# Reading a nanobody interface with UPF0122 protein GX754_09155

The target, UPF0122 protein GX754_09155 from Eubacteriales: MKNVYEIGLLADFYGQLLTRRQYEIIDMYYNNDYSLGEIAEHLGISRQGVYDNLKRGKNLLIGFEKKMGLVEKHLKREYAVKKIMELISELDARDTNSNNREGYRKIVECLESLKED

The starting binder, a nanobody: EVQLVESGGGVVQPGGSLRLSCAASGFTIRNYNIYWYRQAAGIERELIAAIFSSGITGYVDSVKGRFTISRDNSENTMYLQMNSLRAEDTGLYYCATADLRTRRGPLDYWGQGTLVTVSS

Modelled complex:
Amino acid sequence: MKNVYEIGLLADFYGQLLTRRQYEIIDMYYNNDYSLGEIAEHLGISRQGVYDNLKRGKNLLIGFEKKMGLVEKHLKREYAVKKIMELISELDARDTNSNNREGYRKIVECLESLKED
Amino acid sequence: EVQLVESGGGVVQPGGSLRLSCAASGFTIRNYNIYWYRQAAGIERELIAAIFSSGITGYVDSVKGRFTISRDNSENTMYLQMNSLRAEDTGLYYCATADLRTRRGPLDYWGQGTLVTVSS
């Protein structure tokens, strides 16, 4: 199975499900841009050990998404909200009725609450 | 003190239903990702369901369509409705969450578990 999502994004959703060591290594490499050598030095393990943990952790993250699809659901929701906001913006730009414009503002406020966790 | 307490387990026949609760104290459950795990005898704990702070839910294939996760923010409690139970669903059910500030890292907070037995 080819992974179509960035590992950093998968880690945002599933990183809590990894072992402590796997999580630390994934987070350092993908979220903090540490090199394999820097991680190895920091954790006191070999570079091969870092690579093996990255590979195992990456495969686990991909497997969780295959099982649960949380990233896919998130992206679909995010896209839908973005599209609705674009459509509302177009309606607002062309509509001079003040009652309708207040309605558009309220809809945007509701959509913004869905984007923020 | 941060605490998760599971309840609602019991003995049920195949095809039956149970509703598990995961009551949280020491933090506001709506702000966190909460996970359900189960553990059958002699097997490692397995993830079965999750509800994210955003409200997004996910399920593994073995329970999809049969189990429904939900939460009641006024009661600070998460629920797992389990329908069409099978013998394979027998096990100790746990809820869990991670570091409350970072939303990342290992699952540090676990409940004690509630036992579900599905037997004829």

The site is mostly helical. One stretch of the target, from D12 to N31, mixes charged, polar and hydrophobic side chains. Another places hydrophobic F64, M68 and L70 alongside K67, K73, H74 and R77, and the target's loop residue D117 also belongs to the site.

Every swap is in the binder, whose variable loops are CDR1, CDR2 and CDR3. Numbering runs sequentially along each chain and follows no antibody scheme. All structures and outcomes here are computed, with nothing measured in a lab.

## The CDR2 and CDR3 sides of the interface

Trial 1. The binder's Y59, in CDR2, only grazes target K67 and M68. What follows from swapping Y to T at position 59?

Result: Predicted affinity is about the same, so the starting design stays. Threonine grazes the same residues, which suggests that the aromatic ring adds little here.

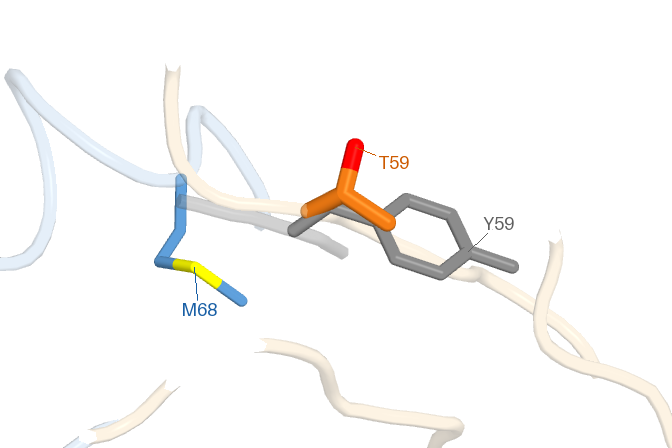
Y to T at position 59 near target M68, with the old side chain in gray, the new one in orange and the target in blue. Dashes in these pictures mark polar contacts in a single prediction; the description keeps to bonds found in a majority of the models.

Trial 2. In CDR3, the binder's P106 rests against target R20. How does the design respond to P to G at position 106?

Result: Predicted affinity increases, and this becomes the best design so far. The backbone of G106 hydrogen bonds to the backbones of target Q16 and L18. Glycine is small and flexible and has the amide hydrogen that proline lacks, which probably lets the chains pair. That apparently outweighs binder R103 losing its backbone bond to target Q16, and binder R104 coming close to the like-charged target R20.

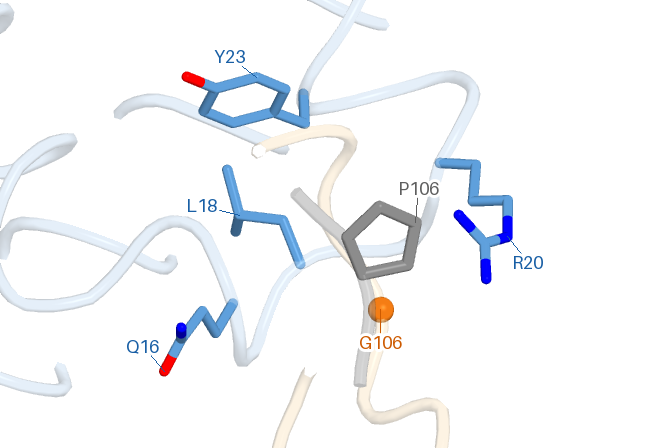
P to G at position 106, with target Q16, L18, R20 and Y23.

Trial 3. The binder's S54 hydrogen bonds through its backbone to target R77, while its L100 brushes target Q16. What comes of S to N at position 54 in CDR2, together with L to A at position 100 in CDR3?

Result: The variant is predicted to bind more tightly, and both swaps are carried forward. N54 keeps the backbone bond and lies against target D117, while A100 still only brushes target Q16. Binder D99 gains a backbone hydrogen bond to target Q16, and binder R103 a salt bridge with target D12. CDR3 may be settling more closely, but neither swap can be credited alone.

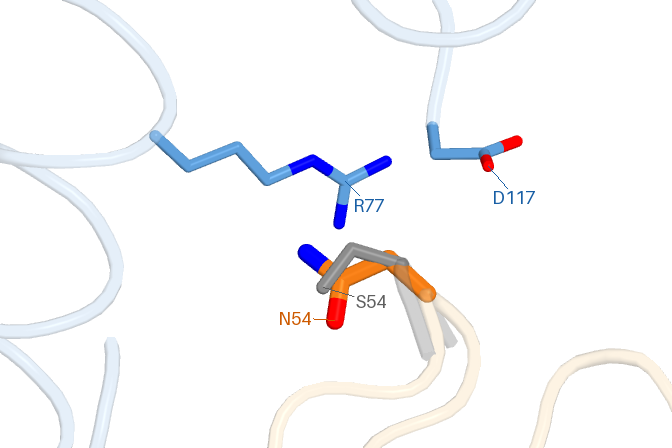
S to N at position 54, with target R77 and D117.

Trial 4. The binder's G105, in CDR3, lightly touches target G15, Q16, L18, T19, R20 and Y23. What happens with G to L at position 105?

Result: Predicted affinity decreases sharply, and the swap is dropped. The binder cannot be placed reliably, so there are no new contacts to read. A plausible explanation is that leucine has no room where the loop passes so near the target.

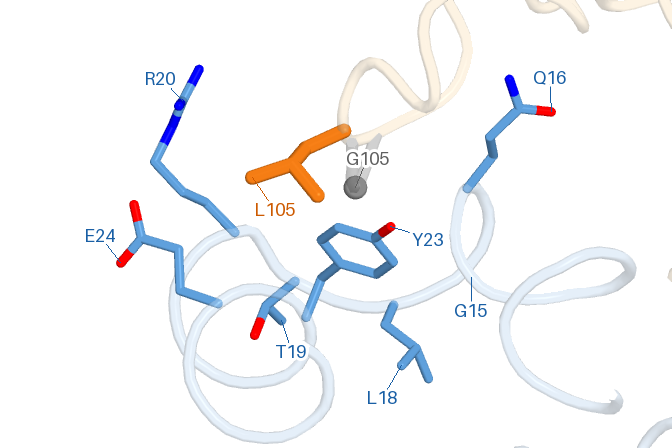
G to L at position 105, with target G15, Q16, L18, T19, R20, Y23 and E24.

Trial 5. In CDR2, the binder's F52 sits against target F13 and L70. What is the effect of F to R at position 52?

Result: Tighter binding is predicted, and R52 joins the best design so far. Arginine retains the contacts with target F13 and L70 and adds a hydrogen bond to the F13 backbone. A flexible hydrocarbon stem with a polar tip may suit this spot better than a rigid ring, though the new bond need not be the cause.

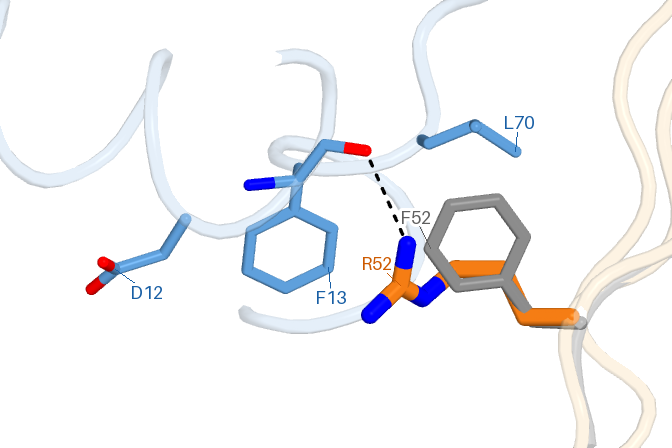
F to R at position 52, with target D12, F13 and L70.

Trial 6. In CDR3, the binder's A98 lies against target Q16, and its G106 pairs with the backbones of target Q16 and L18. How do A to N at position 98 and G to A at position 106 fare together?

Result: This design is predicted to bind far more weakly, so neither swap stays. N98 still contacts target Q16, and A106 keeps its backbone bond to Q16 but loses the one to L18. Binder N33 and D99 lose their hydrogen bonds to target Q16, although binder L107 gains a backbone bond to it. Added bulk probably disturbs this network, and either swap or both could be responsible.

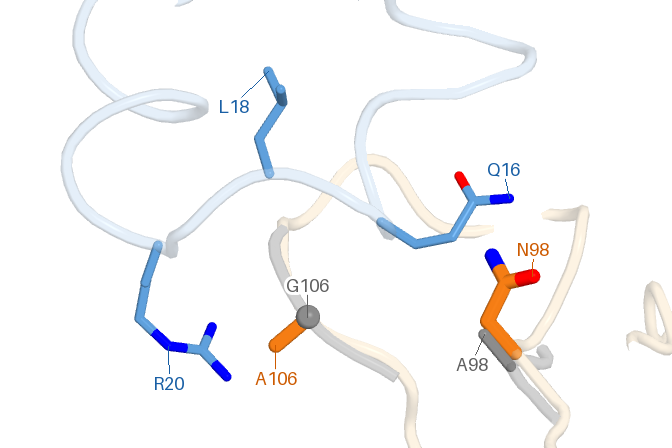
G to A at position 106 and A to N at position 98, with target Q16, L18 and R20.

## Along the target's helices and near D117

Trial 7. The binder's G58, in CDR2, makes glancing contact with target M68, L70 and K73. What does G to Y at position 58 do?

Result: There is a large decrease in predicted affinity, and glycine stays. No dependable model of the complex emerges. The ring probably cannot fit where CDR2 runs alongside the target.

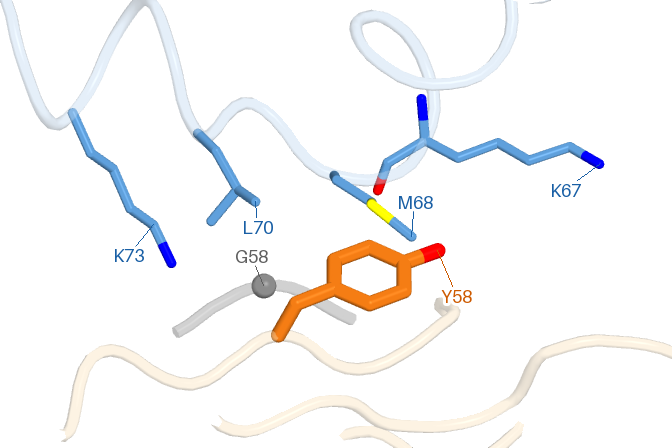
G to Y at position 58, with target K67, M68, L70 and K73.

Trial 8. The binder's N54 bonds through its backbone to target R77 and rests on target D117. What follows from N to E at position 54?

Result: Predicted affinity holds roughly steady, and N54 is retained. Glutamate makes the same contacts, as seems reasonable when the hydrogen bond comes from the backbone. Binder R52 loses its bond to the backbone of target F13 at no evident cost, suggesting that this bond is dispensable.

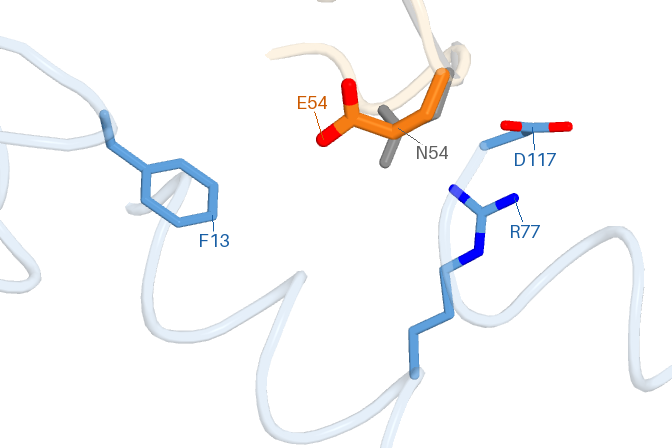
N to E at position 54, with target F13, R77 and D117.

Trial 9. The binder's G105 skims target G15, Q16, L18, T19, R20 and Y23. How does the design take G to A at position 105?

Result: It is predicted to bind more weakly, so the swap is set aside. Alanine settles against target Y23, but binder G106 loses its backbone bond to target L18, and binder L107 no longer rests on target Q16. Even a methyl group seems enough to shift the neighboring residues out of place.

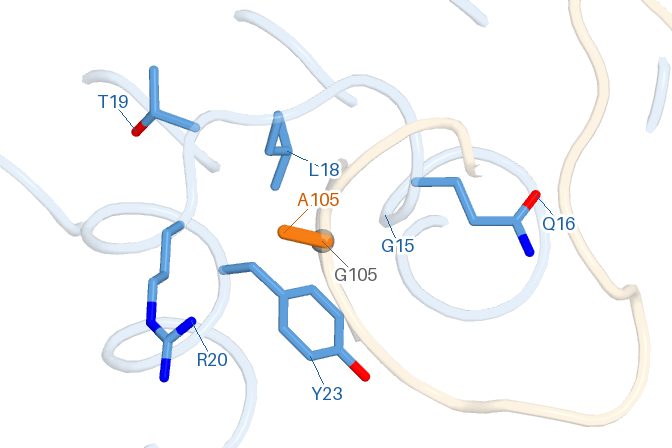
G to A at position 105, with target G15, Q16, L18, T19, R20 and Y23.

Trial 10. In CDR2, the backbone of binder T57 hydrogen bonds to target K73. What happens with T to S at position 57?

Result: Predicted affinity is essentially unchanged, and T57 stays. Serine makes the same backbone bond, so threonine's extra methyl group appears to matter little.

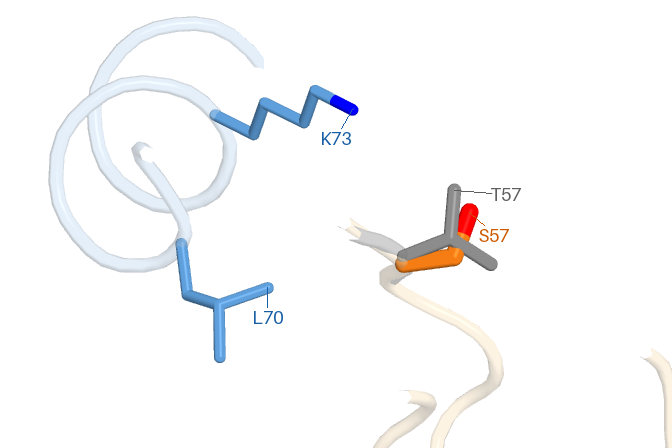
T to S at position 57, with target L70 and K73.

Trial 11. The binder's N54 contacts target R77 and D117, and its A100 grazes target Q16. What comes of combining N to Y at position 54 with A to L at position 100?

Result: Predicted affinity decreases, and both swaps are discarded. Y54 keeps the earlier contacts and also reaches target E116. L100 only grazes target Q16, but binder D99 loses its backbone bond to that residue. The bond appears along with A100 in trial 3, hinting that a small residue here helps position the loop, although both trials also change position 54.

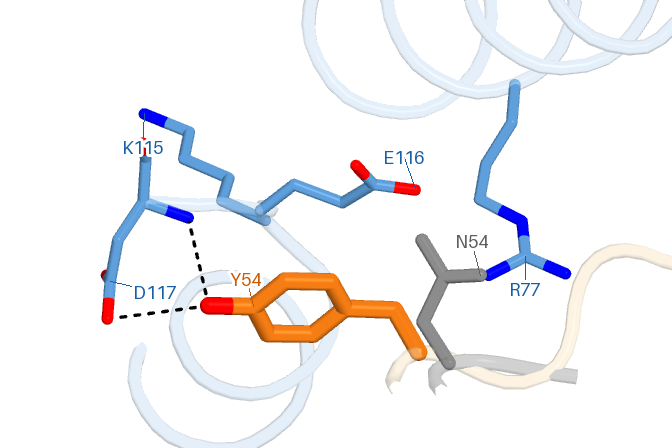
N to Y at position 54, with target R77, K115, E116 and D117.

## Side chains across the CDRs

Trial 12. The binder's T28, in CDR1, has no consistent contact with the target, while its I56, in CDR2, lies against target K73, H74 and R77. What is the effect of T to S at position 28 plus I to L at position 56?

Result: The variant is predicted to bind about as tightly as the best design so far, which stands. S28 likewise has no regular partner, and L56 rests on target K73 and H74 but not R77. A similar hydrophobic side chain seems adequate at position 56.

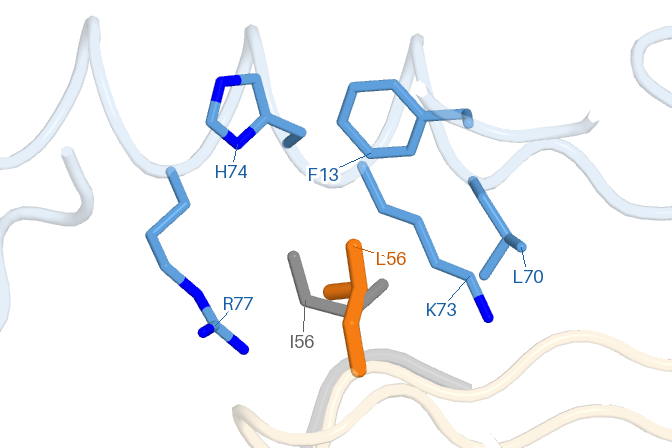
I to L at position 56, with target F13, L70, K73, H74 and R77.

Trial 13. The binder's A50, in CDR2, just reaches target M68 and L70, and its T102, in CDR3, brushes target Q16. How do A to M at position 50 and T to L at position 102 fare?

Result: Weaker binding is predicted, and neither swap is kept. M50 presses against target Y14, M68 and L70, while L102 still only brushes target Q16. Binder L47 gains contact with target L17, and binder R103 with target Y23. However, binder I56 comes off target R77, and binder V60 off target K67. Methionine may nudge the binder out of position, but its effect cannot be separated from that of L102.

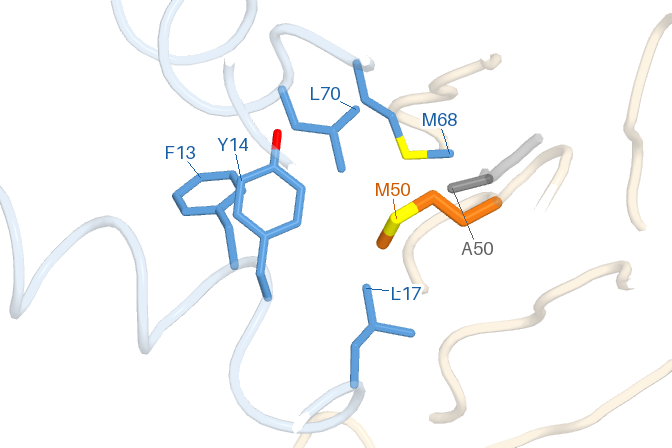
A to M at position 50, with target F13, Y14, L17, M68 and L70.

Trial 14. The binder's R52 rests on target F13 and L70 and bonds to the F13 backbone, while its R103 forms salt bridges with target D12 and D27. What follows from R to Q at position 52 together with R to K at position 103?

Result: Predicted affinity is about level, and both arginines stay. Q52 keeps the packing without the hydrogen bond, and K103 lies against target Y23 instead of bridging to the acids. Those polar bonds seem replaceable, though the swaps could be offsetting each other.

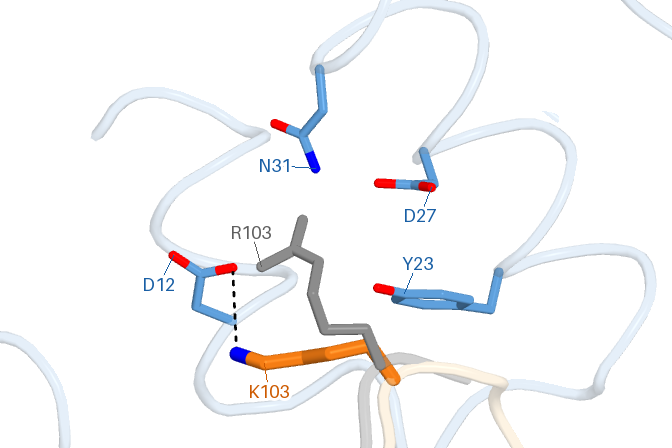
R to K at position 103, with target D12, Y23, D27 and N31.

## The loops facing target Y23 and M68

Trial 15. The binder's G105 lightly touches target G15, Q16, L18, T19, R20 and Y23. With binder R52 now present, what does G to L at position 105 do?

Result: The design is predicted to bind much more weakly, and G105 remains. Leucine finds no stable contact with the target. Binder G106 loses its backbone bonds to target Q16 and L18, and binder L107 comes off Q16. The bulky side chain probably forces this part of CDR3 away from the surface.

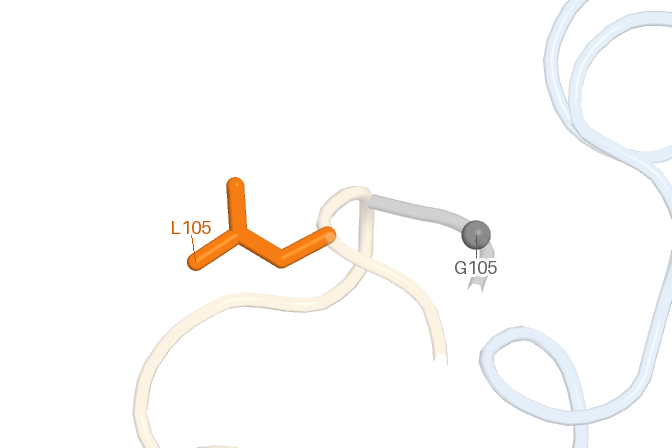
G to L at position 105, with the previous binder superimposed on the new pose.

Trial 16. The binder's G58 skims target M68, L70 and K73. What happens with G to D at position 58?

Result: Predicted affinity decreases steeply, and the swap is rejected. The binder's placement is too uncertain to assign contacts. Since aspartate and tyrosine both fare poorly despite their different chemistry, a lack of room or a need for glycine's backbone flexibility is the likely cause.

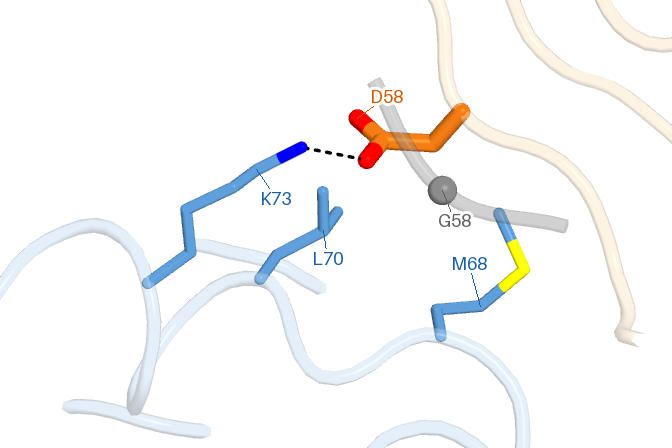
G to D at position 58, with target M68, L70 and K73.

## The whole interface

The best design overall comes from trial 5 and is predicted to bind far more tightly than the start, with moderate confidence in its modelled interface. It carries F to R at position 52, S to N at position 54, L to A at position 100 and P to G at position 106.

Its sequence: EVQLVESGGGVVQPGGSLRLSCAASGFTIRNYNIYWYRQAAGIERELIAAIRSNGITGYVDSVKGRFTISRDNSENTMYLQMNSLRAEDTGLYYCATADARTRRGGLDYWGQGTLVTVSS

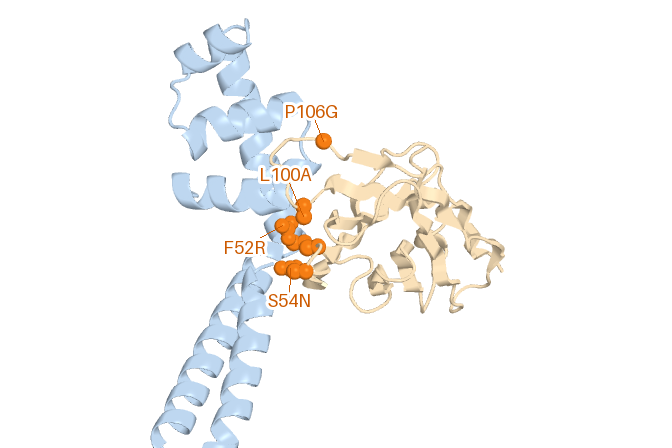
The whole final complex, with the target in pale blue, the binder in pale orange and the side chains that differ from the start as orange spheres.

The predictions favor a binder that fits closely around target Q16. Binder N33, Y35 and the D99 backbone hydrogen bond to it, A98 and L107 rest against it, and G106 pairs with the target backbone at Q16 and L18. Glycine is preferred at binder positions 105 and 106. Alanine looks suitable at 98 and 100, although that evidence comes from paired swaps.

In CDR2, the predictions favor glycine at 58 and a long, polar-tipped side chain at 52 that can lie on target F13 and L70. Isoleucine or leucine serves at 56, against target K73 and H74. Binder positions 54 and 57 bond through their backbones to target R77 and K73 respectively, and accept N or E at 54 and T or S at 57. From the framework, hydrophobic L47 covers target F64 and M68, and binder V60 meets target K67.

The predictions argue most strongly against replacing the binder's glycines at 58 and 105. They also disfavor proline at 106 and, less certainly, added bulk at 50, 98 and 100 or tyrosine at 54. On this target, a residue that makes only light contact may have no room to grow.